# Substitutions in a minibinder against RimI

The binder covers a largely helical face of RimI, the ribosomal protein S18 acetylase from Cryptosporangium. Glycines and alanines form the middle of this surface, with a tyrosine and several arginines around them. The binder is a helical protein of 65 residues.

Target sequence: MSGIDGVAAVRPAADEELAGLAEVEKASEAPFAEAGMVLPAEYMSADALRKCAIVLVAPGPTGTPVGFAAVDVVDGAAHLSQLSVDAAYARQGIGRGLLAAVIGWARRGGLPAVTLTTFRDVPWNAPFYRRYGFVDLDEADLTPGLREARAHEIADGLDEIAPRLAMRRPLRAS

Starting binder: MLYFDDEESSPEDLKDDAFLLFLDLEDKYDDKADEIFKIYMQYDFDPDKKEIKELFKKLIEKVEQ

Co-folded model of the target and the binder:
């Protein structure tokens, strides 16, 4: 129980916090709306979050989460299913802190990579992850679980909003 | 070649550089990764310029031990 504890430190979500994370996810959408993008009003439920391998939260000044990351294990890699920061707390490094915690969790678990799917051209999406060592995956590089995740996104109409892709960050460069 | 006016890094550029250094050091120094993580997290995600310089110093000192 080191380093992750405390008001501002990223930590695992308490079970009673899970239901409120849908509001954080909703609050993270303001930049998309300002860019003219209309996202589906579908957010991760407490039941879905409870099934994740881990849910990490960034507490705000009152202790209530203002950001979270939901992580599953897909094809043996840590798959970042959601990373959301309340837009009112944007540009304070919370997204980087959540990503650092996800990578740390994956490394301590012996996982070889972090994967995700995201919008290709949205500045706080693929360009953000690309800057931090994620590489774009072509169709031929998709593992079965990532291919399934992308198929679900396409069926949900996400690619009609803007181009999307999968990405991978390898861990343990030594 | 024309002179570019980027001789001073913005606070966001410095925060970016700090995160990149942190990731690089974690990748390179697996046996110290937990300590590197704790150092990075001391600044509650939003360090000012002075704190970023202190963070760079602490990260480098840790890996040089």
């Amino acid at each position: 129980m080191s380093g992750i504890d405390g008001v501002a430190a990223v930590r695992p979500a308490a079970d009673e916090e899970l239901a409120g994370l849908a509001e954080v996810e909703k609050a993270s959408e303001a930049p998309f709306a300002e860019a003219g993008m209309v996202l589906p009003a579908e957010y991760m439920s407490a039941d879905a979050l409870r099934k994740c391998a881990i849910v990490l939260v960034a507490p705000g000044p009152t202790g209530t989460p203002v950001g979270f990351a939901a992580v599953d294990v897909v094809d043996g890699a840590a798959h970042l299913s959601q990373l959301s920061v309340d837009a009112a707390y944007a540009r304070q490094g919370i997204g980087r802190g959540l990503l650092a915690a996800v990578i740390g969790w994956a490394r301590r678990g012996g996982l070889p990579a972090v994967t995700l799917t995201t919008f290709r051209d949205v500045p706080w999406n693929a360009p953000f992850y690309r800057r931090y060592g994620f590489v774009d995956l072509d169709e031929a590089d998709l593992t079965p679980g990532l291919r399934e995740a992308r198929a679900h996104e396409i069926a949900d109409g996400l690619d009609e909003i803007a181009p999307r892709l999968a990405m991978r960050r390898p861990l343990r460069a030594s | 070649m024309l002179y570019f006016d980027d001789e001073e890094s913005s606070p966001e550029d410095l925060k970016d550089d700090a995160f990149l250094l942190f990731l690089d050091l974690e990748d390179k120094y697996d046996d110290k990764a937990d300590e590197i993580f704790k150092i990075y997290m001391q600044y509650d995600f939003d360090p000012d310029k002075k704190e970023i310089k202190e963070l760079f110093k602490k990260l480098i000192e840790k890996v040089e031990q």

Every structure and binding outcome here is computed, and none is measured. Each mutant is built on and compared with the current lead, initially the starting binder. Substitutions are always in the binder.

## F22I and D46N

Q: How does binding respond to F to I at position 22 and D to N at position 46?

A: Predicted binding is impaired, so the lead stays. F22 rests on the target's A100, and D46 on its Q92. The mutant cannot be placed reliably, and neither substitution can be singled out.

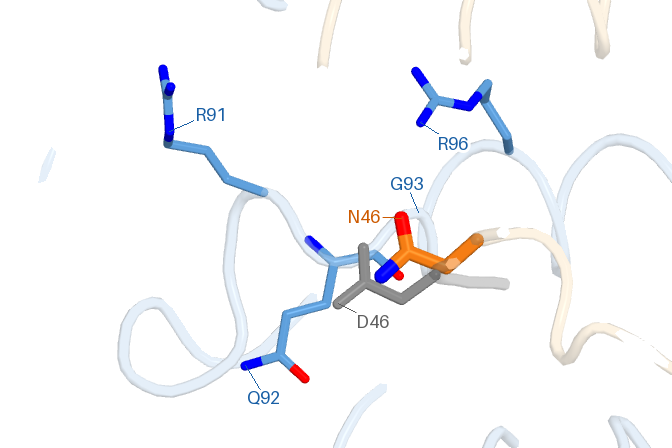
D46N, overlaid on the earlier pose, is shown with the old side chain gray, the new one orange and target residues R91, Q92, G93 and R96 blue. Each close-up shows one of several predicted models, with close polar atoms joined by dashes; some don't hold up in repeat predictions, and the text doesn't count them.

## F37S and F45I

Q: Can you tell me whether F to S at position 37 and F to I at position 45 damage the interface?

A: Yes, binding likely suffers badly, and both are dropped. F37 covers the target's A100 and A101, while F45 lies across its A8, V10, G93, I94 and G97. Removing both rings may cost too much nonpolar contact, as no dependable pose emerges.

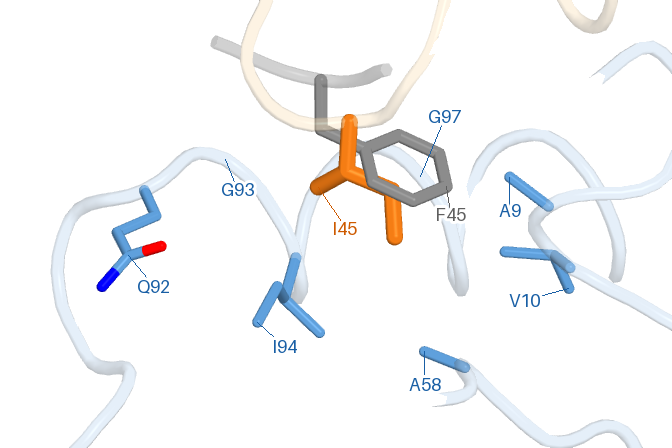
F45I is shown with target residues V10, G93, I94 and G97.

## L20K, K28D, F37E and D46N

Q: True or false: L to K at position 20, K to D at 28, F to E at 37 and D to N at 46 weaken binding.

A: False, predicted binding strengthens, and this mutant becomes the current lead. In a shifted pose, position 37 on the second helix trades nonpolar packing for salt bridges to the target's R107 and R108, plausibly a good charge match. K20 keeps leucine's contact with target Y132 and adds R131. N46 hydrogen bonds to the target's Q92 backbone, while position 28 has no lasting contact before or after. The gain belongs to the set.

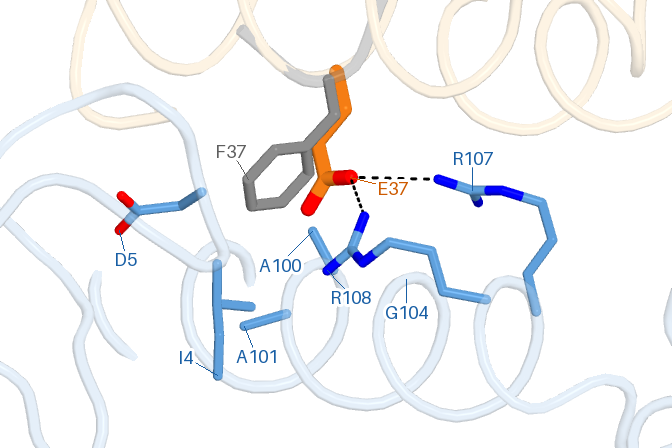
F37E is shown with target residues A100, A101, R107 and R108.

## D44I and F45Q

Q: Before I order D to I at position 44 and F to Q at position 45, do they hurt binding?

A: No, they are predicted to help, and both carry forward. In the binder's loop, D44 only grazes the target, whereas I44 settles on its G97, an exposed patch of helix that may suit a nonpolar group. Q45 gives up the ring's packing against target G97 and A100. The pose also moves, bringing binder Y40 onto that alanine.

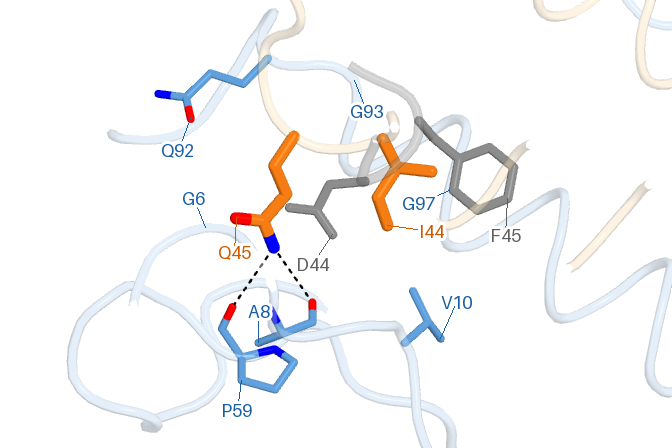
F45Q and D44I are shown near target residues A8, P59, Q92 and G97, with the old binder overlaid on the new pose.

## E26W, E37D, Y40L and P47T

Q: Do E to W at position 26, E to D at 37, Y to L at 40 and P to T at 47 reduce binding?

A: Yes, predicted binding falls sharply, and the lead stands. E26 and E37 pair with the target's R107, Y40 covers its A100, and P47 brushes its Q92. The mutant has no trustworthy pose, perhaps because one acid is removed and another shortened.

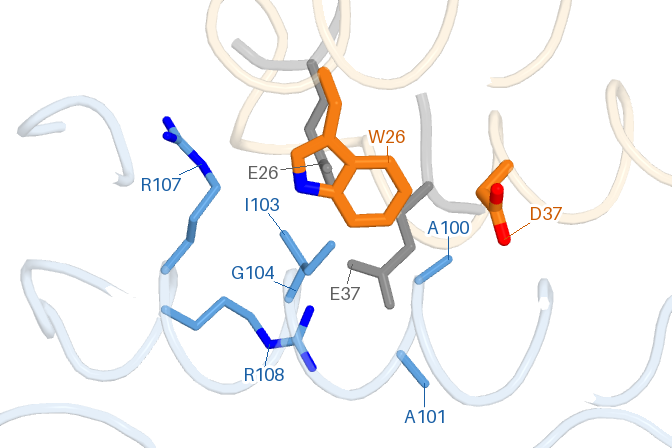
E37D and E26W are shown with target residues I103, G104, R107 and R108.

## K20Y, D27H, D28W and I44T

Q: What is the outcome of K to Y at position 20, D to H at 27, D to W at 28 and I to T at 44?

A: Modelled binding is greatly impaired, so none is kept. In the lead, K20 lies against the target's R131 and Y132, D27 pairs with its R169, and I44 covers its G97; D28 is peripheral. Losing the salt bridge could matter, but the mutant's placement is too uncertain to tell.

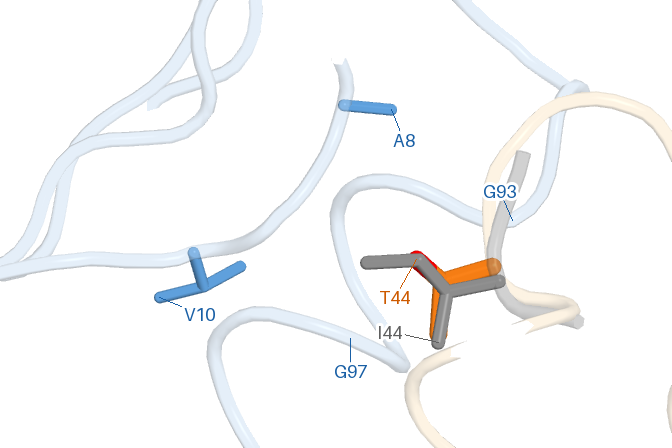
I44T is shown with target residues A8, V10, G93 and G97.

## D30P and M41I

Q: Would D to P at position 30 and M to I at position 41 damage the interface?

A: Yes, binding likely suffers greatly, and the lead stays. P30 gains contact with the target's tail, R172 to S174, but position 41 leaves the target's A100 and A101 for V7 and A8. Binder residues E26, Y40 and I44 lose packing as the pose shifts, suggesting that contacts at the edge cannot replace central ones.

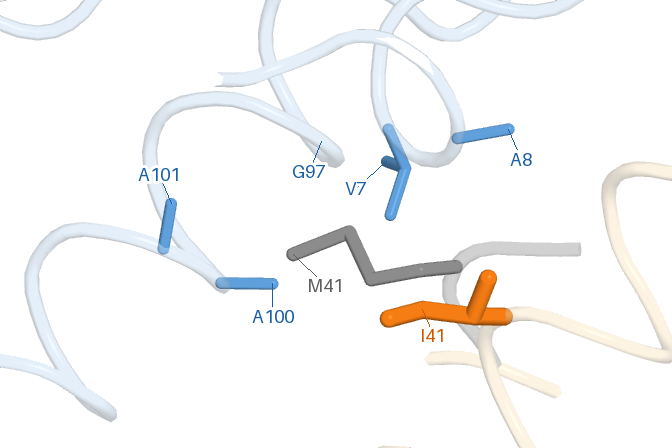
M41I is shown with target residues V7, A8, A100 and A101.

## M41I

Q: True or false: M to I at position 41 alone weakens binding.

A: True, predicted binding is far weaker, so methionine stays. Packing against the target's A100 and A101 gives way to a glancing touch on its A9. Methionine's long, flexible chain probably reaches a surface that the shorter, branched isoleucine cannot.

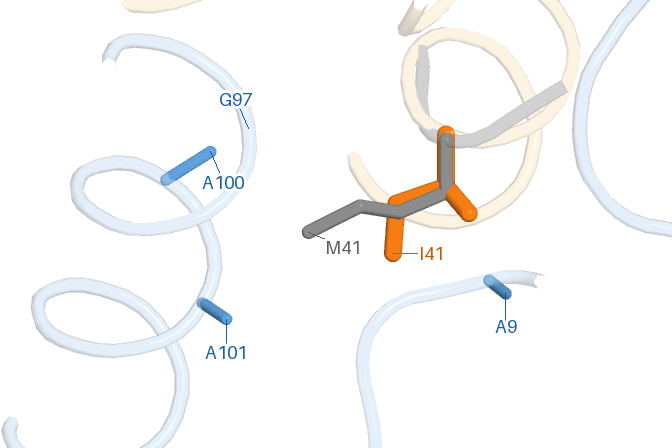
M41I is shown with target residues A9, G97, A100 and A101.

## D16S, L23E, I44E and N46L

Q: Before I order D to S at position 16, L to E at 23, I to E at 44 and N to L at 46, do they hurt?

A: Yes, predicted binding suffers severely, and all are discarded. In the lead, D16 bonds to the target's R131 and Y132, and N46 to its Q92 backbone. L23 and I44 cover target Y132 and G97, where burying charge may be costly. No reliable pose is available to separate these effects.

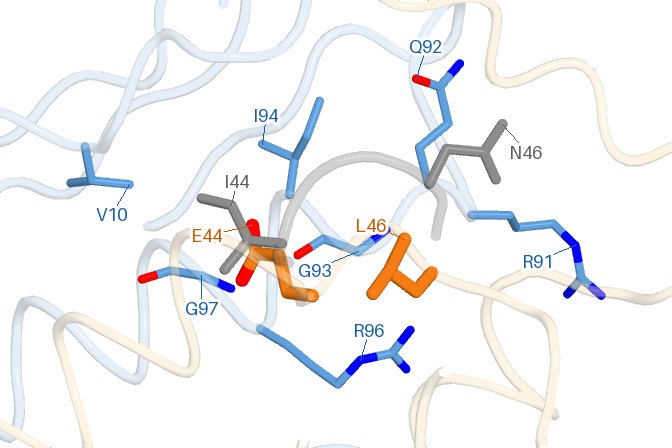
I44E and N46L are overlaid on the earlier pose beside target residues Q92, G93, I94 and G97.

## F19K and F22L

Q: Do F to K at position 19 and F to L at position 22 reduce binding?

A: Yes, computed binding drops steeply, and both rings stay. From the first helix, F19 nestles among the target's R96, L99, A100 and Y132, and F22 adjoins its A100. The mutant finds no clear pose; lysine is probably ill suited to a nonpolar patch beside an arginine.

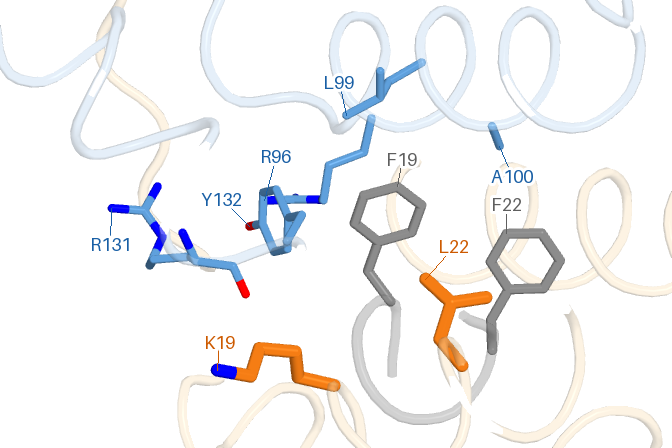
F19K and F22L are overlaid on the earlier pose beside target residues R96, L99, A100 and Y132.

## Y29H and Q45F

Q: How would you characterise Y to H at position 29 with Q to F at position 45?

A: Predicted binding improves, making this the current lead. Q45 only skims the target's A8, P59 and Q92, whereas the restored ring sits against its I94. Position 29 makes no steady contact either way, so F45 is the likelier contributor, though it is not tested alone.

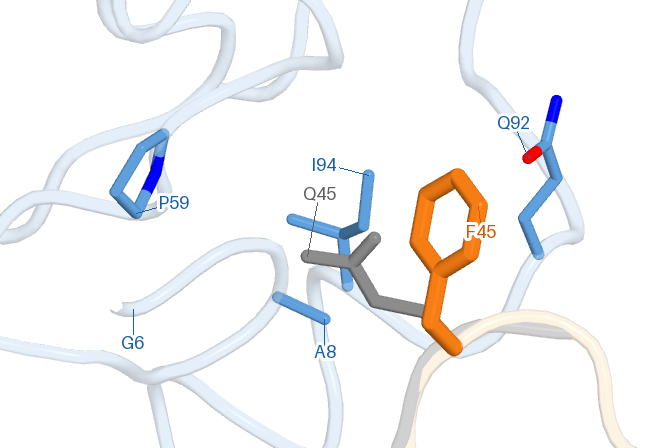
Q45F is shown with target residues A8, P59, Q92 and I94.

## F19Y and K20R

Q: Can you tell me whether F to Y at position 19 and K to R at position 20 damage the interface?

A: Yes, binding likely suffers heavily, and the lead is unchanged. F19 and K20 both press against the target's Y132, and even these conservative substitutions leave no convincing pose. The site around F19 may lack room for a hydroxyl, but the contacts do not settle the cause.

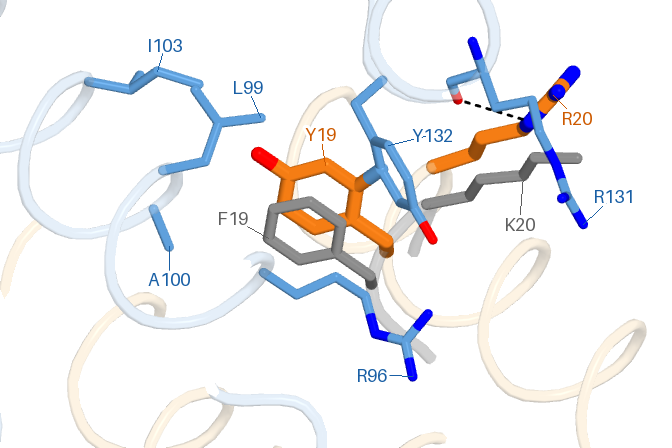
F19Y and K20R are shown with target residues R96, L99, R131 and Y132.

## F22V and E37F

Q: True or false: F to V at position 22 and E to F at position 37 weaken binding.

A: True, it is predicted to be much weaker, and neither is kept. The mutant cannot be positioned with confidence. Valine may fall short of the target's A100, which F22 reaches, and phenylalanine cannot replace E37's salt bridges to the target's R107 and R108.

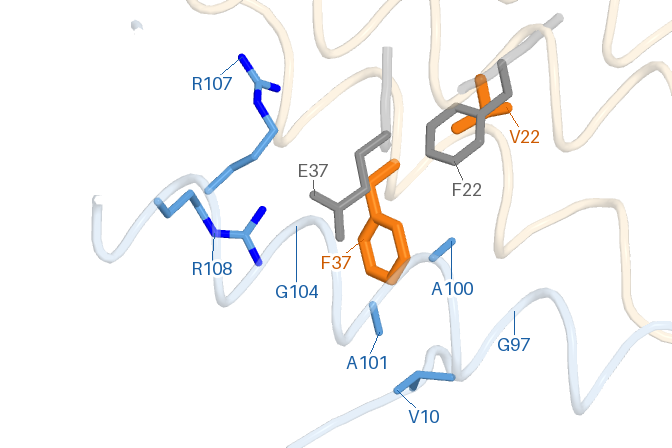
E37F and F22V are shown with target residues A100, A101, R107 and R108.

## K15D, D30Y, D34E and I44S

Q: Before I order K to D at position 15, D to Y at 30, D to E at 34 and I to S at 44, do they hurt?

A: Yes, expected binding suffers greatly, so the lead holds. In a shifted pose, Y30 gains packing and a hydrogen bond at the target's tail, while position 15 stays marginal. However, E34 lacks D34's salt bridges to target R107 and R108, and S44 leaves target G97. These losses plausibly outweigh the gains.

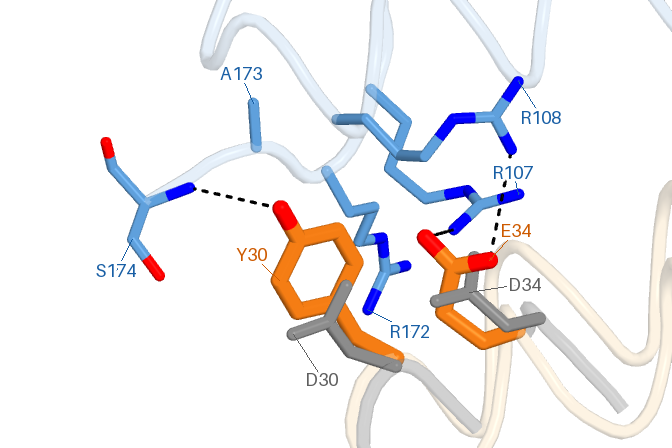
D30Y and D34E are shown with target residues R107, R108, R172 and S174.

## D28E and Y40E

Q: Do D to E at position 28 and Y to E at position 40 reduce binding?

A: Yes, modelled binding is greatly reduced, and both are dropped. Position 28 loses only a faint contact, but E40 hardly reaches the target's A100, which Y40 covers. The pose shifts, and binder F22 and M41 also leave that alanine, suggesting that an acid disrupts this nonpolar cluster.

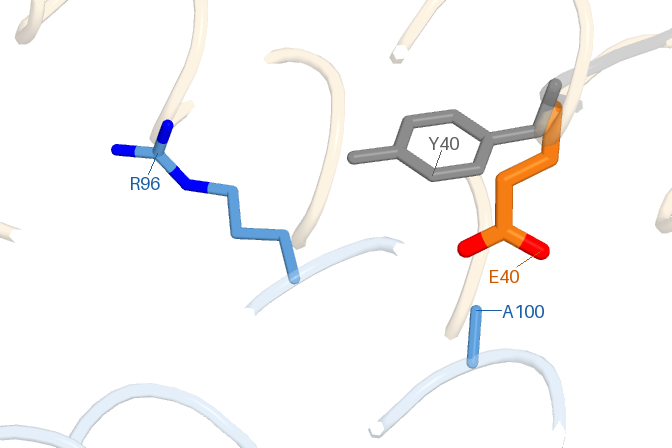
Y40E is shown with target residues R96 and A100.

## F45Y

Q: What is the binding outcome of F to Y at position 45?

A: Predicted binding improves, and this mutant becomes the current lead. Y45 keeps the contact with the target's I94, adds its V7, and hydrogen bonds to the backbone of its A8 and P59. The hydroxyl probably anchors the loop. Nearby, binder M41 gains packing against target V10 and G97, and binder I44 forms a backbone hydrogen bond with target I94.

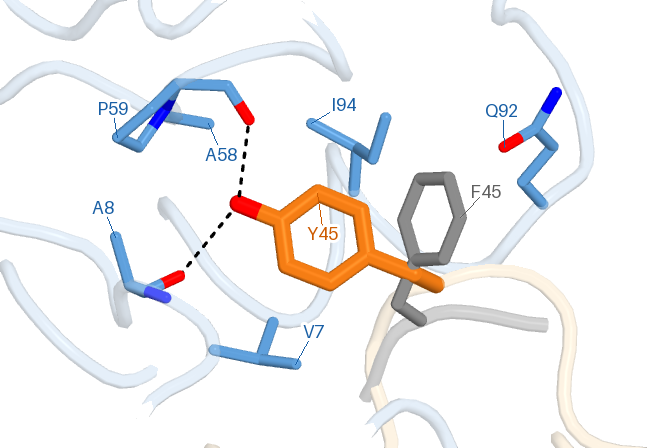
F45Y is shown with target residues V7, A8, P59 and I94.

## E26Q and M41N

Q: Would E to Q at position 26 and M to N at position 41 damage the interface?

A: Yes, binding likely suffers badly, and the lead stays. Neutral Q26 loses the salt bridge to the target's R107. Short, polar N41 keeps none of methionine's packing against target V10, G97, A100 and A101. Binder I44 and Y45 also lose hydrogen bonding, and either substitution could be responsible.

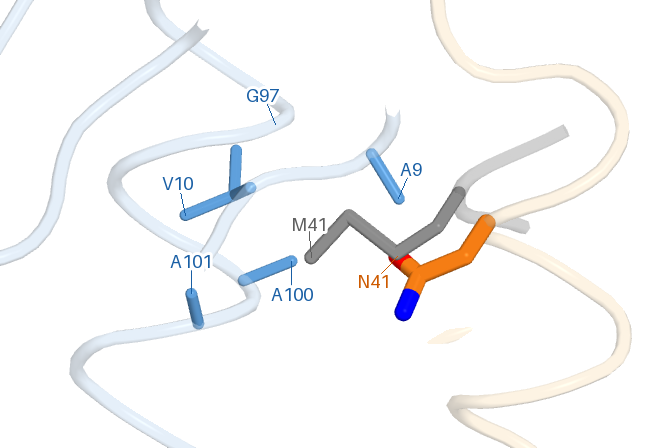
M41N is shown with target residues V10, G97, A100 and A101.

## The final design and what the predictions favor

The best design is the mutant that introduces Y45, with predicted binding far better than at the start and a confidently modelled interface. It carries K20, D28, H29, E37, I44, Y45 and N46.

Final binder: MLYFDDEESSPEDLKDDAFKLFLDLEDDHDDKADEIEKIYMQYIYNPDKKEIKELFKKLIEKVEQ

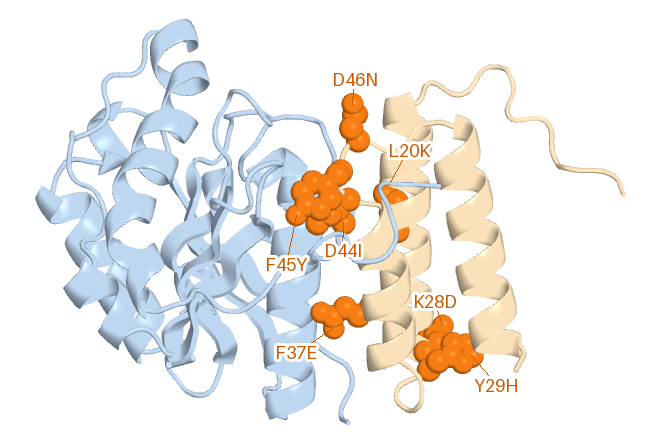
The final complex shows the target in pale blue and the binder in pale orange, with side chains that differ from the start as orange spheres.

The predictions favor large, mostly nonpolar side chains over the target's G97, A100 and A101, supplied by the binder's aromatic F19, F22 and Y40, its flexible M41 and its I44. Around this centre they favor acids facing the target's arginines: D16 for R131, E26 for R107, D27 for R169, and D34 and E37 for R107 and R108. Binder K20 and L23 lay their aliphatic chains against target Y132, while Y45 and N46 tie the loop to the target's backbone.

Single substitutions directly support methionine over isoleucine at position 41 and tyrosine over phenylalanine at 45; the other preferences are inferred from combinations. The predictions argue against shrinking or charging the central side chains, removing the paired acids, trading central contacts for the target's tail, and assuming that a conservative substitution is harmless.